Side-chain requirements of an antibody Fv designed against an MntA antitoxin

A proline at the start of a helix, just beyond a short and largely hydrophobic strand, was the landmark of the site studied here. It belonged to the MntA family adenylyltransferase antitoxin of a type VII toxin-antitoxin system from Fusobacteriaceae. All structures and binding outcomes described below were computed rather than measured.

The target sequence was: MDEIILKSIIECLKDFECKVIYIFGSYAIGKVNEESDIDIAFLSDKKIEKYDIFIKAQEISSKVNREIDLIDLKDSTTVFQNQVVRNGVVILDKEPIEREKFEIVVLKKYMELNELRKELLDDYSENLEEFIRSRRN

The starting Fv was: VH: QVQLVESGGGLVKPGGSLRLSCVSSGFTFSDYAMSWVRQAPGGGLEWVANINSDGSSTYYVDSVKGRFTSSRDNTKNSLFLQLNSLRAEDTGIYYCTRWNLGLDNWGQGTLVTVSS VL: DVVLTQSPLSLPVILGQPASISCRSSQSPDEYIVFELRNWFQQRPGQSPRRLIYKTRFRDSGVPERFSGSGSGTDFTLEISRVEAEDVGIYYCMQSTFSSATFGQGTKVEIK

Predicted structure:
């Protein structure tokens, strides 16, 4: 990843008072060309309006000459948060304890979601098997 | 690029004190947590302490709790480790390190020798 | 209270051949994969340690592609696909949170 681009991202986001900034998606895993989008996720205690996020994304885009997707992790789904936490590259870890707390909560919520989905799928499979057996008799 | 320069090591008798310093450059010091790691002569690495970016939270390996105190001055790009009640087993090279998902940059180290 | 056990402690290698160093945690990282950090370090003779790998599998900037990391369960591994003379030194694994960190004992890599 380009250090100049990363420094530009961090500097542009200073007024958001970010505790953690992640880069995710194709740019984070090194499958990039000069026109690859940069996917950015951040964690901040500051409430930031969606309009301000949109404007900030455009500011970063003009400085680094790439399309920017900028996401507030507090306003995203558990599935998305898990994807970012597991696969993203942290470029700013200002409050490591707060990041650890956030990531633990994401992991727990994601595991709870998967347990509910497993129970529903297991119930469906059992009901289908019972229906098939009842037809034979 | 990122540079970390430790100083303040020396020879001290058991029960004595030292103050280690680390001056940083090449990055925005106040954006990063910092760490201390030591290495005994001929031995392996031991984590000693972590301090968050504004200095408000510190964590220590059990063997130094109550004896060592880490602090920082972000206006001087400086990290400190106060070593009190030193013991022979505290002898080693003390490294200043930058925290970024672990220990991403290391200084050259400063030698602390605790001997009668 | 995490203990890391490195294997082997001494690793004589042949130039151009692969090498592998393993690290086993006394505590499973599966419960805390997203926040427990696994690093690999290289310490060349007479030098400070240098990080090679963070978050189990990511190379730091400037680290040659011949170094790779992987991990599963309690075990994580550093591999060198083709050993070069400059790879001589001591390698350490680390597992940590911000409040506590543990290093392995070190693995001394030498050319046969």
């Amino acid at each position: 990843m380009d250090e100049i681009i990363l420094k530009s991202i961090i500097e542009c986001l200073k007024d958001f008072e970010c505790k953690v900034i992640y880069i995710f998606g194709s740019y984070a895993i090194g499958k990039v060309n000069e026109e690859s989008d940069i996917d950015i996720a951040f964690l901040s205690d500051k409430k930031i309006e969606k309009y301000d996020i949109f404007i900030k994304a455009q500011e970063i885009s003009s400085k680094v000459n790439r399309e920017i997707d900028l996401i507030d992790l507090k306003d995203s789904t558990t599935v998305f948060q898990n994807q970012v936490v597991r696969n993203g590259v942290v470029i700013l870890d200002k409050e490591p304890i707060e990041r650890e707390k956030f990531e633990i909560v994401v992991l727990k919520k994601y595991m709870e979601l998967n347990e509910l989905r497993k129970e529903l799928l297991d119930d469906y499979s059992e009901n289908l098997e019972e229906f098939i057996r009842s037809r034979r008799n | 690029q990122v540079q970390l320069v430790e100083s303040g090591g020396g020879l001290v008798k058991p029960g004595g004190s030292l103050r280690l310093s680390c001056v940083s450059s090449g990055f925005t010091f106040s954006d990063y947590a910092m760490s201390w790691v030591r290495q005994a002569p001929g031995g392996g690495l031991e984590w000693v302490a972590n301090i968050n970016s504004d200095g408000s939270s510190t964590y220590y390996v059990d063997s130094v709790k109550g004896r060592f105190t880490s602090s920082r001055d972000n206006t001087k790009n400086s990290l400190f480790l106060q070593l009190n009640s030193l013991r022979a087993e505290d002898t080693g090279i003390y490294y200043c390190t930058r925290w970024n998902l672990g220990l991403d940059n290391w200084g050259q180290g400063t030698l602390v020798t605790v001997s009668s | 209270d995490v203990v890391l056990t490195q294997s082997p402690l001494s690793l004589p290698v042949i130039l151009g051949q692969p090498a592998s160093i393993s690290c086993r945690s006394s505590q499973s990282p599966d419960e805390y994969i997203v926040f427990e950090l696994r690093n690999w370090f290289q310490q060349r003779p007479g030098q400070s340690p240098r990080r090679l790998i963070y978050k189990t599998r990511f190379r730091d900037s400037g680290v040659p592609e011949r170094f790779s990391g992987s991990g599963s369960g309690t075990d994580f591994t550093l591999e060198i696909s083709r050993v070069e003379a400059e790879d001589v030194g001591i390698y350490y694994c680390m597992q940590s949170t911000f409040s506590s960190a543990t290093f392995g004992q070190g693995t001394k890599v030498e050319i046969k």

Binder residues are marked HC (heavy chain) or LC (light chain) and numbered sequentially along each chain; unmarked residues belong to the target. Initially, HC Ala33, HC Trp99 and LC Phe98 surrounded Pro96, HC Leu101 rested on Val90, and HC Asp31 formed a salt bridge with Lys14. Each candidate was made from, and compared with, the best design so far, termed the template.

The first candidate, LC p.Ile33Leu + p.Phe58Val, was predicted to be strongly destabilizing for binding. LC Ile33 in CDR-L1 had made no lasting contact, and LC Phe58 in CDR-L2 had only grazed Asn87. The candidate could not be placed reliably on the target, a result these sparse contacts did not explain.

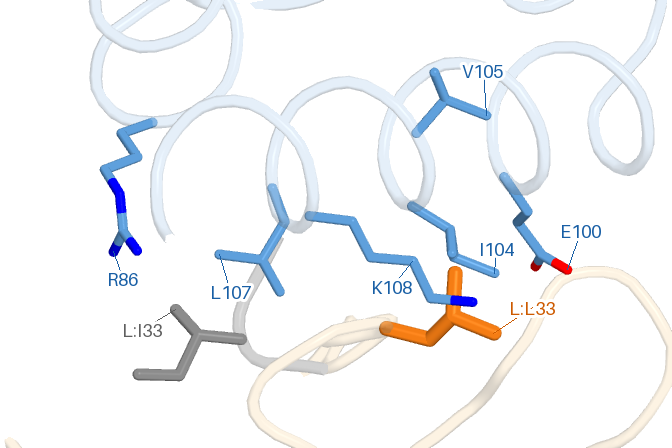
LC p.Ile33Leu is overlaid on the template pose near Ile104, Leu107 and Lys108, with the old side chain gray, the new one orange and target residues blue. These views use one predicted model apiece and draw its polar contacts as dashes; the text goes by what most predictions agree on, which may be fewer bonds.

Binding was modelled for LC p.Leu37Ile, which hurt it. The CDR-L1 leucine had brushed Arg99, whereas isoleucine held no contact. The Fv shifted, and HC Ala33 and HC Trp99 lost their packing against Pro96, as did HC Ser53 against Lys94, suggesting an indirect cost.

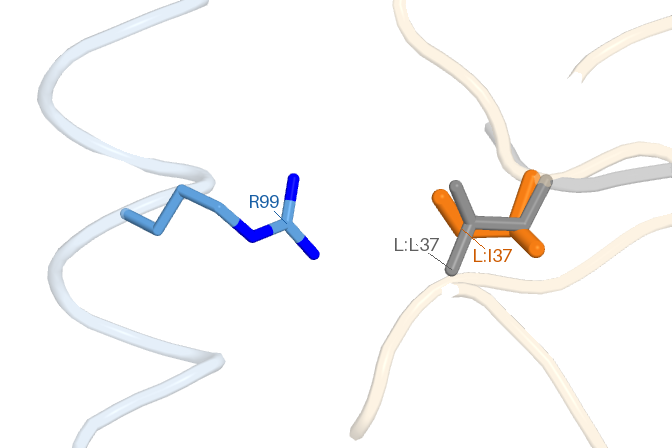
LC p.Leu37Ile is shown beside Arg99.

Once LC p.Tyr32Leu + p.Lys55Asn + p.Thr97His was made, predicted binding stayed about level with the template, which was retained. In a different pose, LC Asn55 hydrogen-bonded to the Val90 backbone, replacing the lysine's bonds to the backbone of Val85 and Gly88. LC Leu32 lightly touched Leu107 and Met111, where tyrosine had lacked a stable contact, and LC position 97 still grazed Glu100.

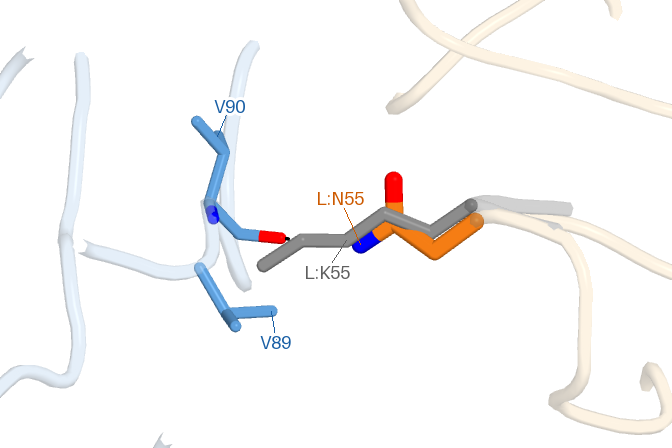
LC p.Lys55Asn is shown near Val89 and Val90, with the template overlaid on the new pose.

For HC p.Leu101Ile, the computed verdict was stabilizing, and this candidate became the template. The CDR-H3 leucine had packed against Val90 alone. Isoleucine kept that contact, added Asp93 and Arg99, and hydrogen-bonded through its backbone to Asp93. Since the two side chains are isomers, the benefit probably came from shape, with branching nearer the backbone suiting this surface.

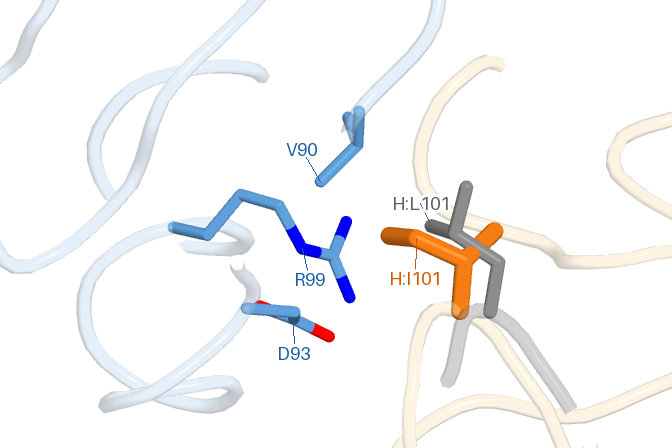
HC p.Leu101Ile is shown with Val90, Asp93 and Arg99.

Evaluation of LC p.Leu37Ser + p.Arg57Ser indicated that it neither helped nor hurt predicted binding, and it was not adopted. LC Leu37 had skimmed Arg99, and LC Arg57 had hydrogen-bonded to Asn87. Neither serine engaged the target, so those contacts appeared dispensable in this combination.

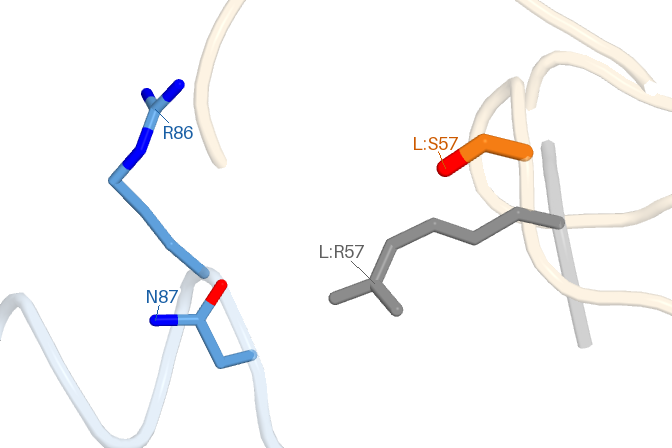
LC p.Arg57Ser is shown beside Arg86 and Asn87.

With LC p.Tyr32Asn + p.Val34Ile + p.Ser61Arg in place, the modelled interaction was strengthened, and all three changes were carried forward. Packing against Met111 passed from LC Tyr32 to LC Ile34, and LC Glu31 gained contact with Lys108. In CDR-L2, where serine had scarcely reached Glu3, the longer, positively charged LC Arg61 lay against it and formed a salt bridge. This pairing plausibly contributed, although it was not tested alone.

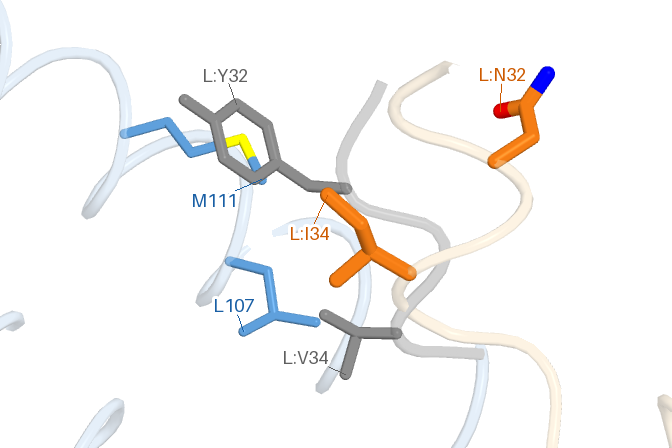
LC p.Tyr32Asn + p.Val34Ile is shown near Leu107 and Met111, with the previous template overlaid on the new pose.

The change LC p.Phe58Leu was computed to be destabilizing. Phenylalanine had rested against Asn87, whereas leucine only brushed Gly88, and the contact between LC Glu31 and Lys108 disappeared. A flat aromatic ring probably covered the asparagine better than a smaller, branched side chain could.

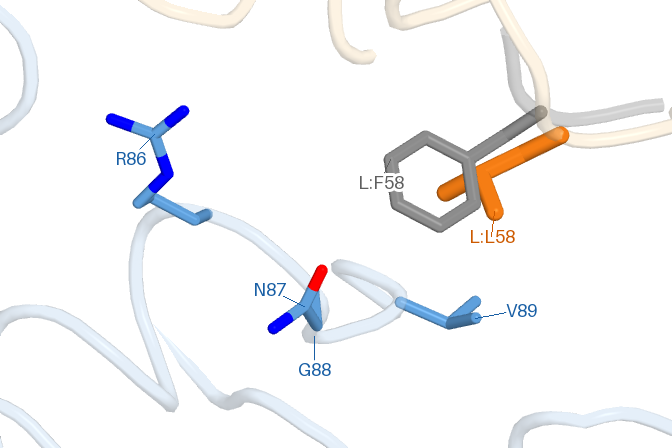
LC p.Phe58Leu is shown with Arg86, Asn87, Gly88 and Val89.

Binding was next predicted for the reversion HC p.Ile101Leu, which weakened it. Leucine retained Val90 and Arg99 but lost both the packing and the backbone hydrogen bond to Asp93, while LC Glu31 came away from Lys108. The preference for isoleucine thus held in both directions.

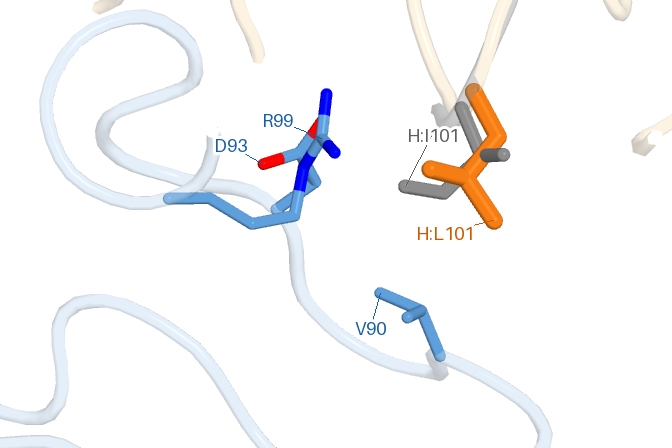
HC p.Ile101Leu is shown with Val90, Asp93 and Arg99.

Once LC p.Glu31Trp was introduced, the predicted interaction was severely undermined. The CDR-L1 glutamate had lain against Lys108 and Met111, but tryptophan met Tyr124 in a shifted pose. HC Trp99 and HC Ile101 lost their hydrogen bonds to Asp93, and LC Phe35 its packing against Ile104. The bulky ring seemed to find a new partner at the expense of the central interface.

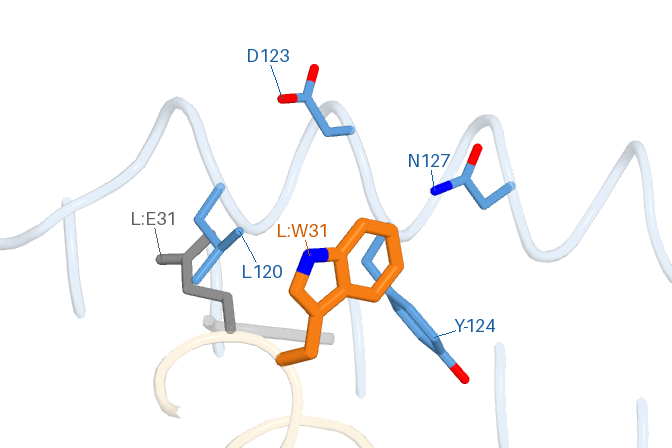
LC p.Glu31Trp is shown near Leu120, Asp123, Tyr124 and Asn127, with the template overlaid on the new pose.

The candidate HC p.Asn100Leu + LC p.Ile34Val was predicted to stabilize binding and became the template. HC Asn100 had hydrogen-bonded to the Asp93 backbone, whereas leucine lay along Val90, Ile91 and Leu92. LC Val34 gave up Met111 and only grazed Ile104. Elsewhere, HC Asp31 gained packing against Lys94, HC Tyr32 bonded to the Ile91 backbone, and HC Ser53 formed a backbone-to-backbone hydrogen bond with Lys94. HC Trp99 and HC Ile101 lost their bonds to Asp93, and LC Glu31 left Lys108. Burial of the hydrophobic strand may have outweighed these losses, although the two changes were not separated.

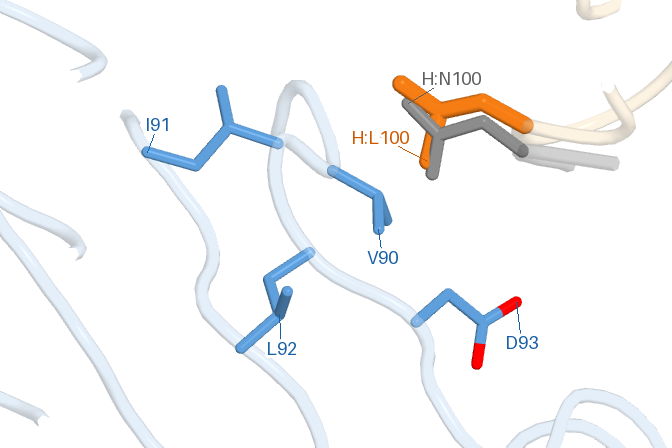
HC p.Asn100Leu is shown with Val90, Ile91, Leu92 and Asp93.

Binding was computed for the framework change LC p.Tyr54Phe, which hurt it. Removing the hydroxyl turned a marginal contact with Val89 into packing. However, LC Phe98 left Pro96 to lie against Glu100 and Ile104, and LC Arg61 lost a hydrogen bond to the Met1 backbone. The local gain apparently did not repay these rearrangements.

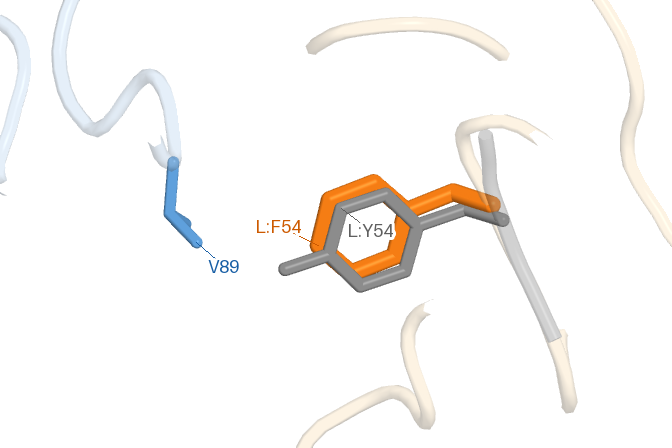
LC p.Tyr54Phe is shown beside Val89.

After HC p.Ala33Lys + LC p.Phe35Asn + LC p.Lys55Trp was made, the expected interaction was greatly weakened. In the template, HC Ala33 had sat against Pro96, LC Phe35 had brushed Ile104, and LC Lys55 had bonded to the Val85 backbone. No dependable pose emerged for the candidate. Crowding by either enlarged side chain was possible, but no single change could be blamed.

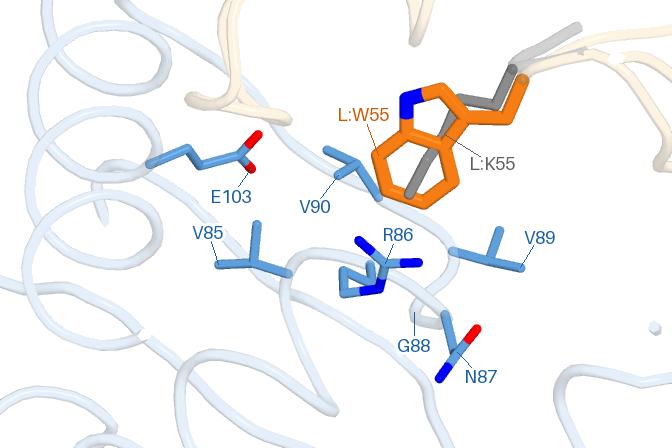
LC p.Lys55Trp is overlaid on the template pose near Val85, Gly88, Val90 and Glu103.

For HC p.Ala33Ser + LC p.Phe35Gln, the predicted verdict was strongly destabilizing. Serine preserved the contact with Pro96, but glutamine lost the light touch on Ile104. The pose moved, LC Phe98 exchanged packing against Pro96 for Glu100, and LC Asn32 engaged Arg86. Both changes added polarity near nonpolar target side chains, which may have been the cost.

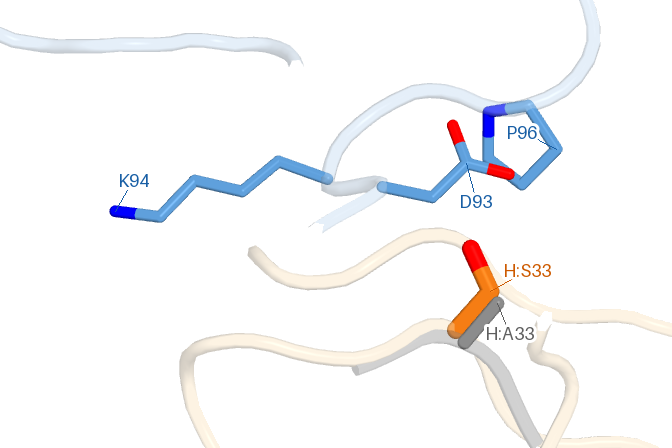
HC p.Ala33Ser is shown with Asp93, Lys94 and Pro96.

Binding was modelled for HC p.Ala33Arg + p.Leu100Arg, which hurt it badly. The original residues had covered Pro96 and the strand from Val90 to Leu92. In a different pose, HC Arg33 formed a salt bridge with Asp2 and lay against Gly30, while HC Arg100 scarcely reached Ile29. The hydrophobic site probably could not accommodate this pair of long, charged side chains.

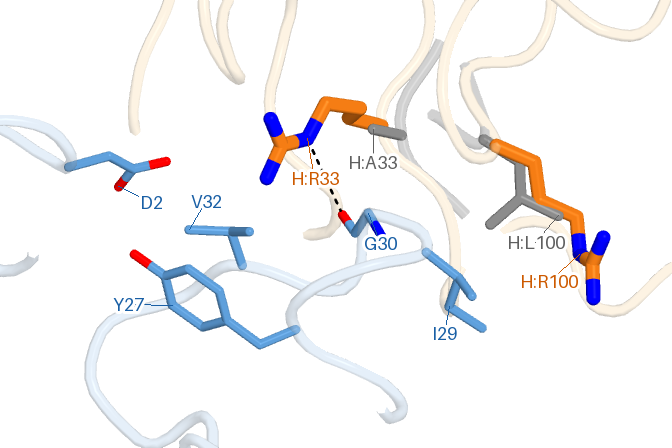
HC p.Ala33Arg + p.Leu100Arg is shown near Asp2, Ile29 and Gly30, with the template overlaid on the new pose.

Once HC p.Trp99Phe + HC p.Leu100Gln + LC p.Arg61Ser was introduced, the computed interaction was sharply undermined. HC Phe99 still met Pro96. HC Gln100 touched Val90 and bonded to its backbone, but no longer covered Ile91 or Leu92. LC Ser61 forfeited the Glu3 salt bridge and the Met1 hydrogen bond. HC Asp31 also lost its salt bridge with Lys14, and a new bond from LC Arg57 to the Arg86 backbone evidently did not offset the combined losses.

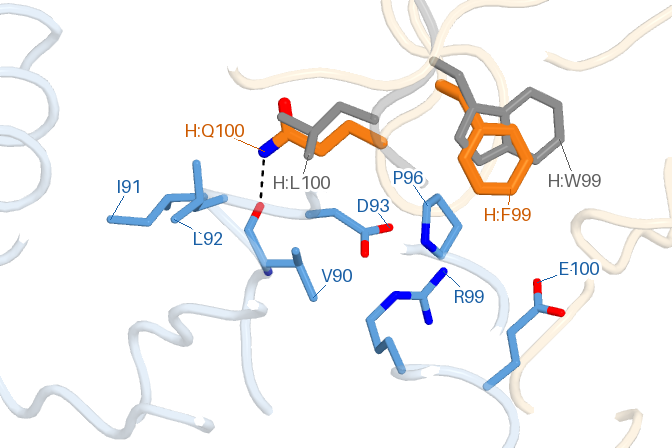
HC p.Trp99Phe + p.Leu100Gln is shown with Val90, Ile91, Leu92 and Pro96.

The combination HC p.Leu100Gly + HC p.Ile101Leu + LC p.Arg61Ser was predicted to be highly destabilizing. None of the new residues held a contact, removing their predecessors' grip on the strand, Arg99, Met1 and Glu3. The Fv shifted, and HC Asp31 lost its Lys14 salt bridge and its packing against Leu92 and Lys94. Glycine may have both removed hydrophobic surface and loosened CDR-H3, though its share was unresolved.

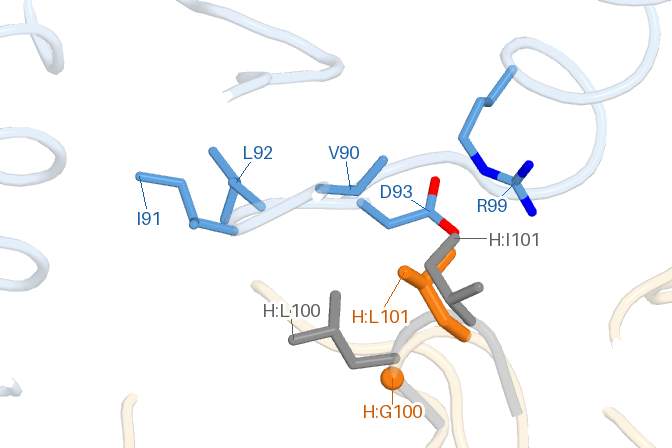
HC p.Leu100Gly + p.Ile101Leu is shown with Val90, Ile91, Leu92, Asp93 and Arg99.

Binding was evaluated for HC p.Ala33Asp, which was predicted to hurt it greatly. The CDR-H1 alanine had rested against Pro96, and with aspartate no reliable complex was obtained. Burying a larger, charged group against the nonpolar proline ring was the likely penalty, consistent with the candidates carrying lysine or arginine there.

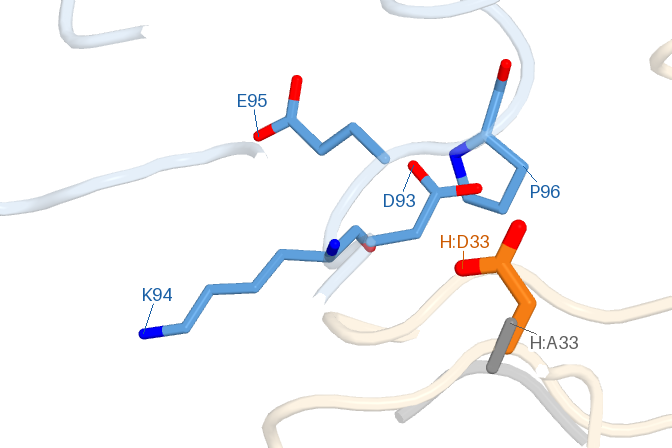
HC p.Ala33Asp is overlaid on the template pose near Asp93, Lys94, Glu95 and Pro96.

The best design overall carried HC p.Asn100Leu + p.Leu101Ile and LC p.Tyr32Asn + p.Ser61Arg, with LC position 34 restored to valine. It was predicted to bind far better than the starting Fv, and its interface was modelled with confidence.

Its sequence was: VH: QVQLVESGGGLVKPGGSLRLSCVSSGFTFSDYAMSWVRQAPGGGLEWVANINSDGSSTYYVDSVKGRFTSSRDNTKNSLFLQLNSLRAEDTGIYYCTRWLIGLDNWGQGTLVTVSS VL: DVVLTQSPLSLPVILGQPASISCRSSQSPDENIVFELRNWFQQRPGQSPRRLIYKTRFRDRGVPERFSGSGSGTDFTLEISRVEAEDVGIYYCMQSTFSSATFGQGTKVEIK

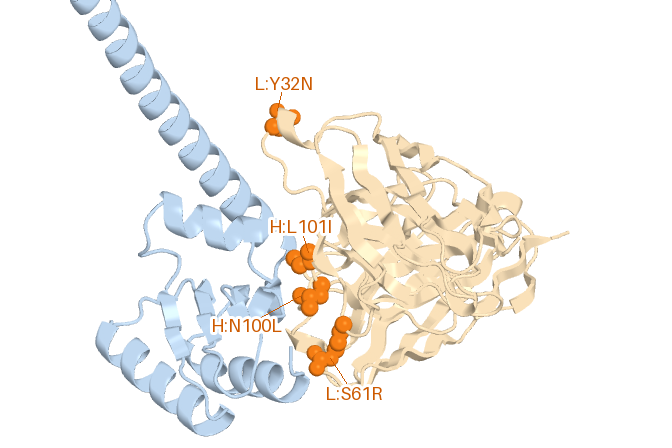
The final complex is shown with the target pale blue, the binder pale orange and side chains differing from the start as orange spheres.

Taken together, the predictions favored hydrophobic coverage of the target strand by CDR-H3, with leucine at HC position 100 along Val90 to Leu92 and isoleucine at HC position 101 against Val90 and Arg99. The isoleucine was supported by single changes, the leucine only by combinations. Around Pro96, they favored a small, nonpolar HC Ala33 alongside the aromatic HC Trp99 and LC Phe98. At the margins, the preferred design kept the ring of LC Phe58 against Asn87, tyrosine at LC position 54, and complementary charges, pairing HC Asp31 with Lys14 and Lys94, and LC Arg61 with Glu3.

The predictions disfavored candidates that put charged or polar residues at HC position 33, replaced HC Leu100 with arginine, glutamine or glycine, or placed tryptophan at LC position 31 or isoleucine at LC position 37. New peripheral contacts generally did not compensate for a poorer modelled fit around the strand and the proline.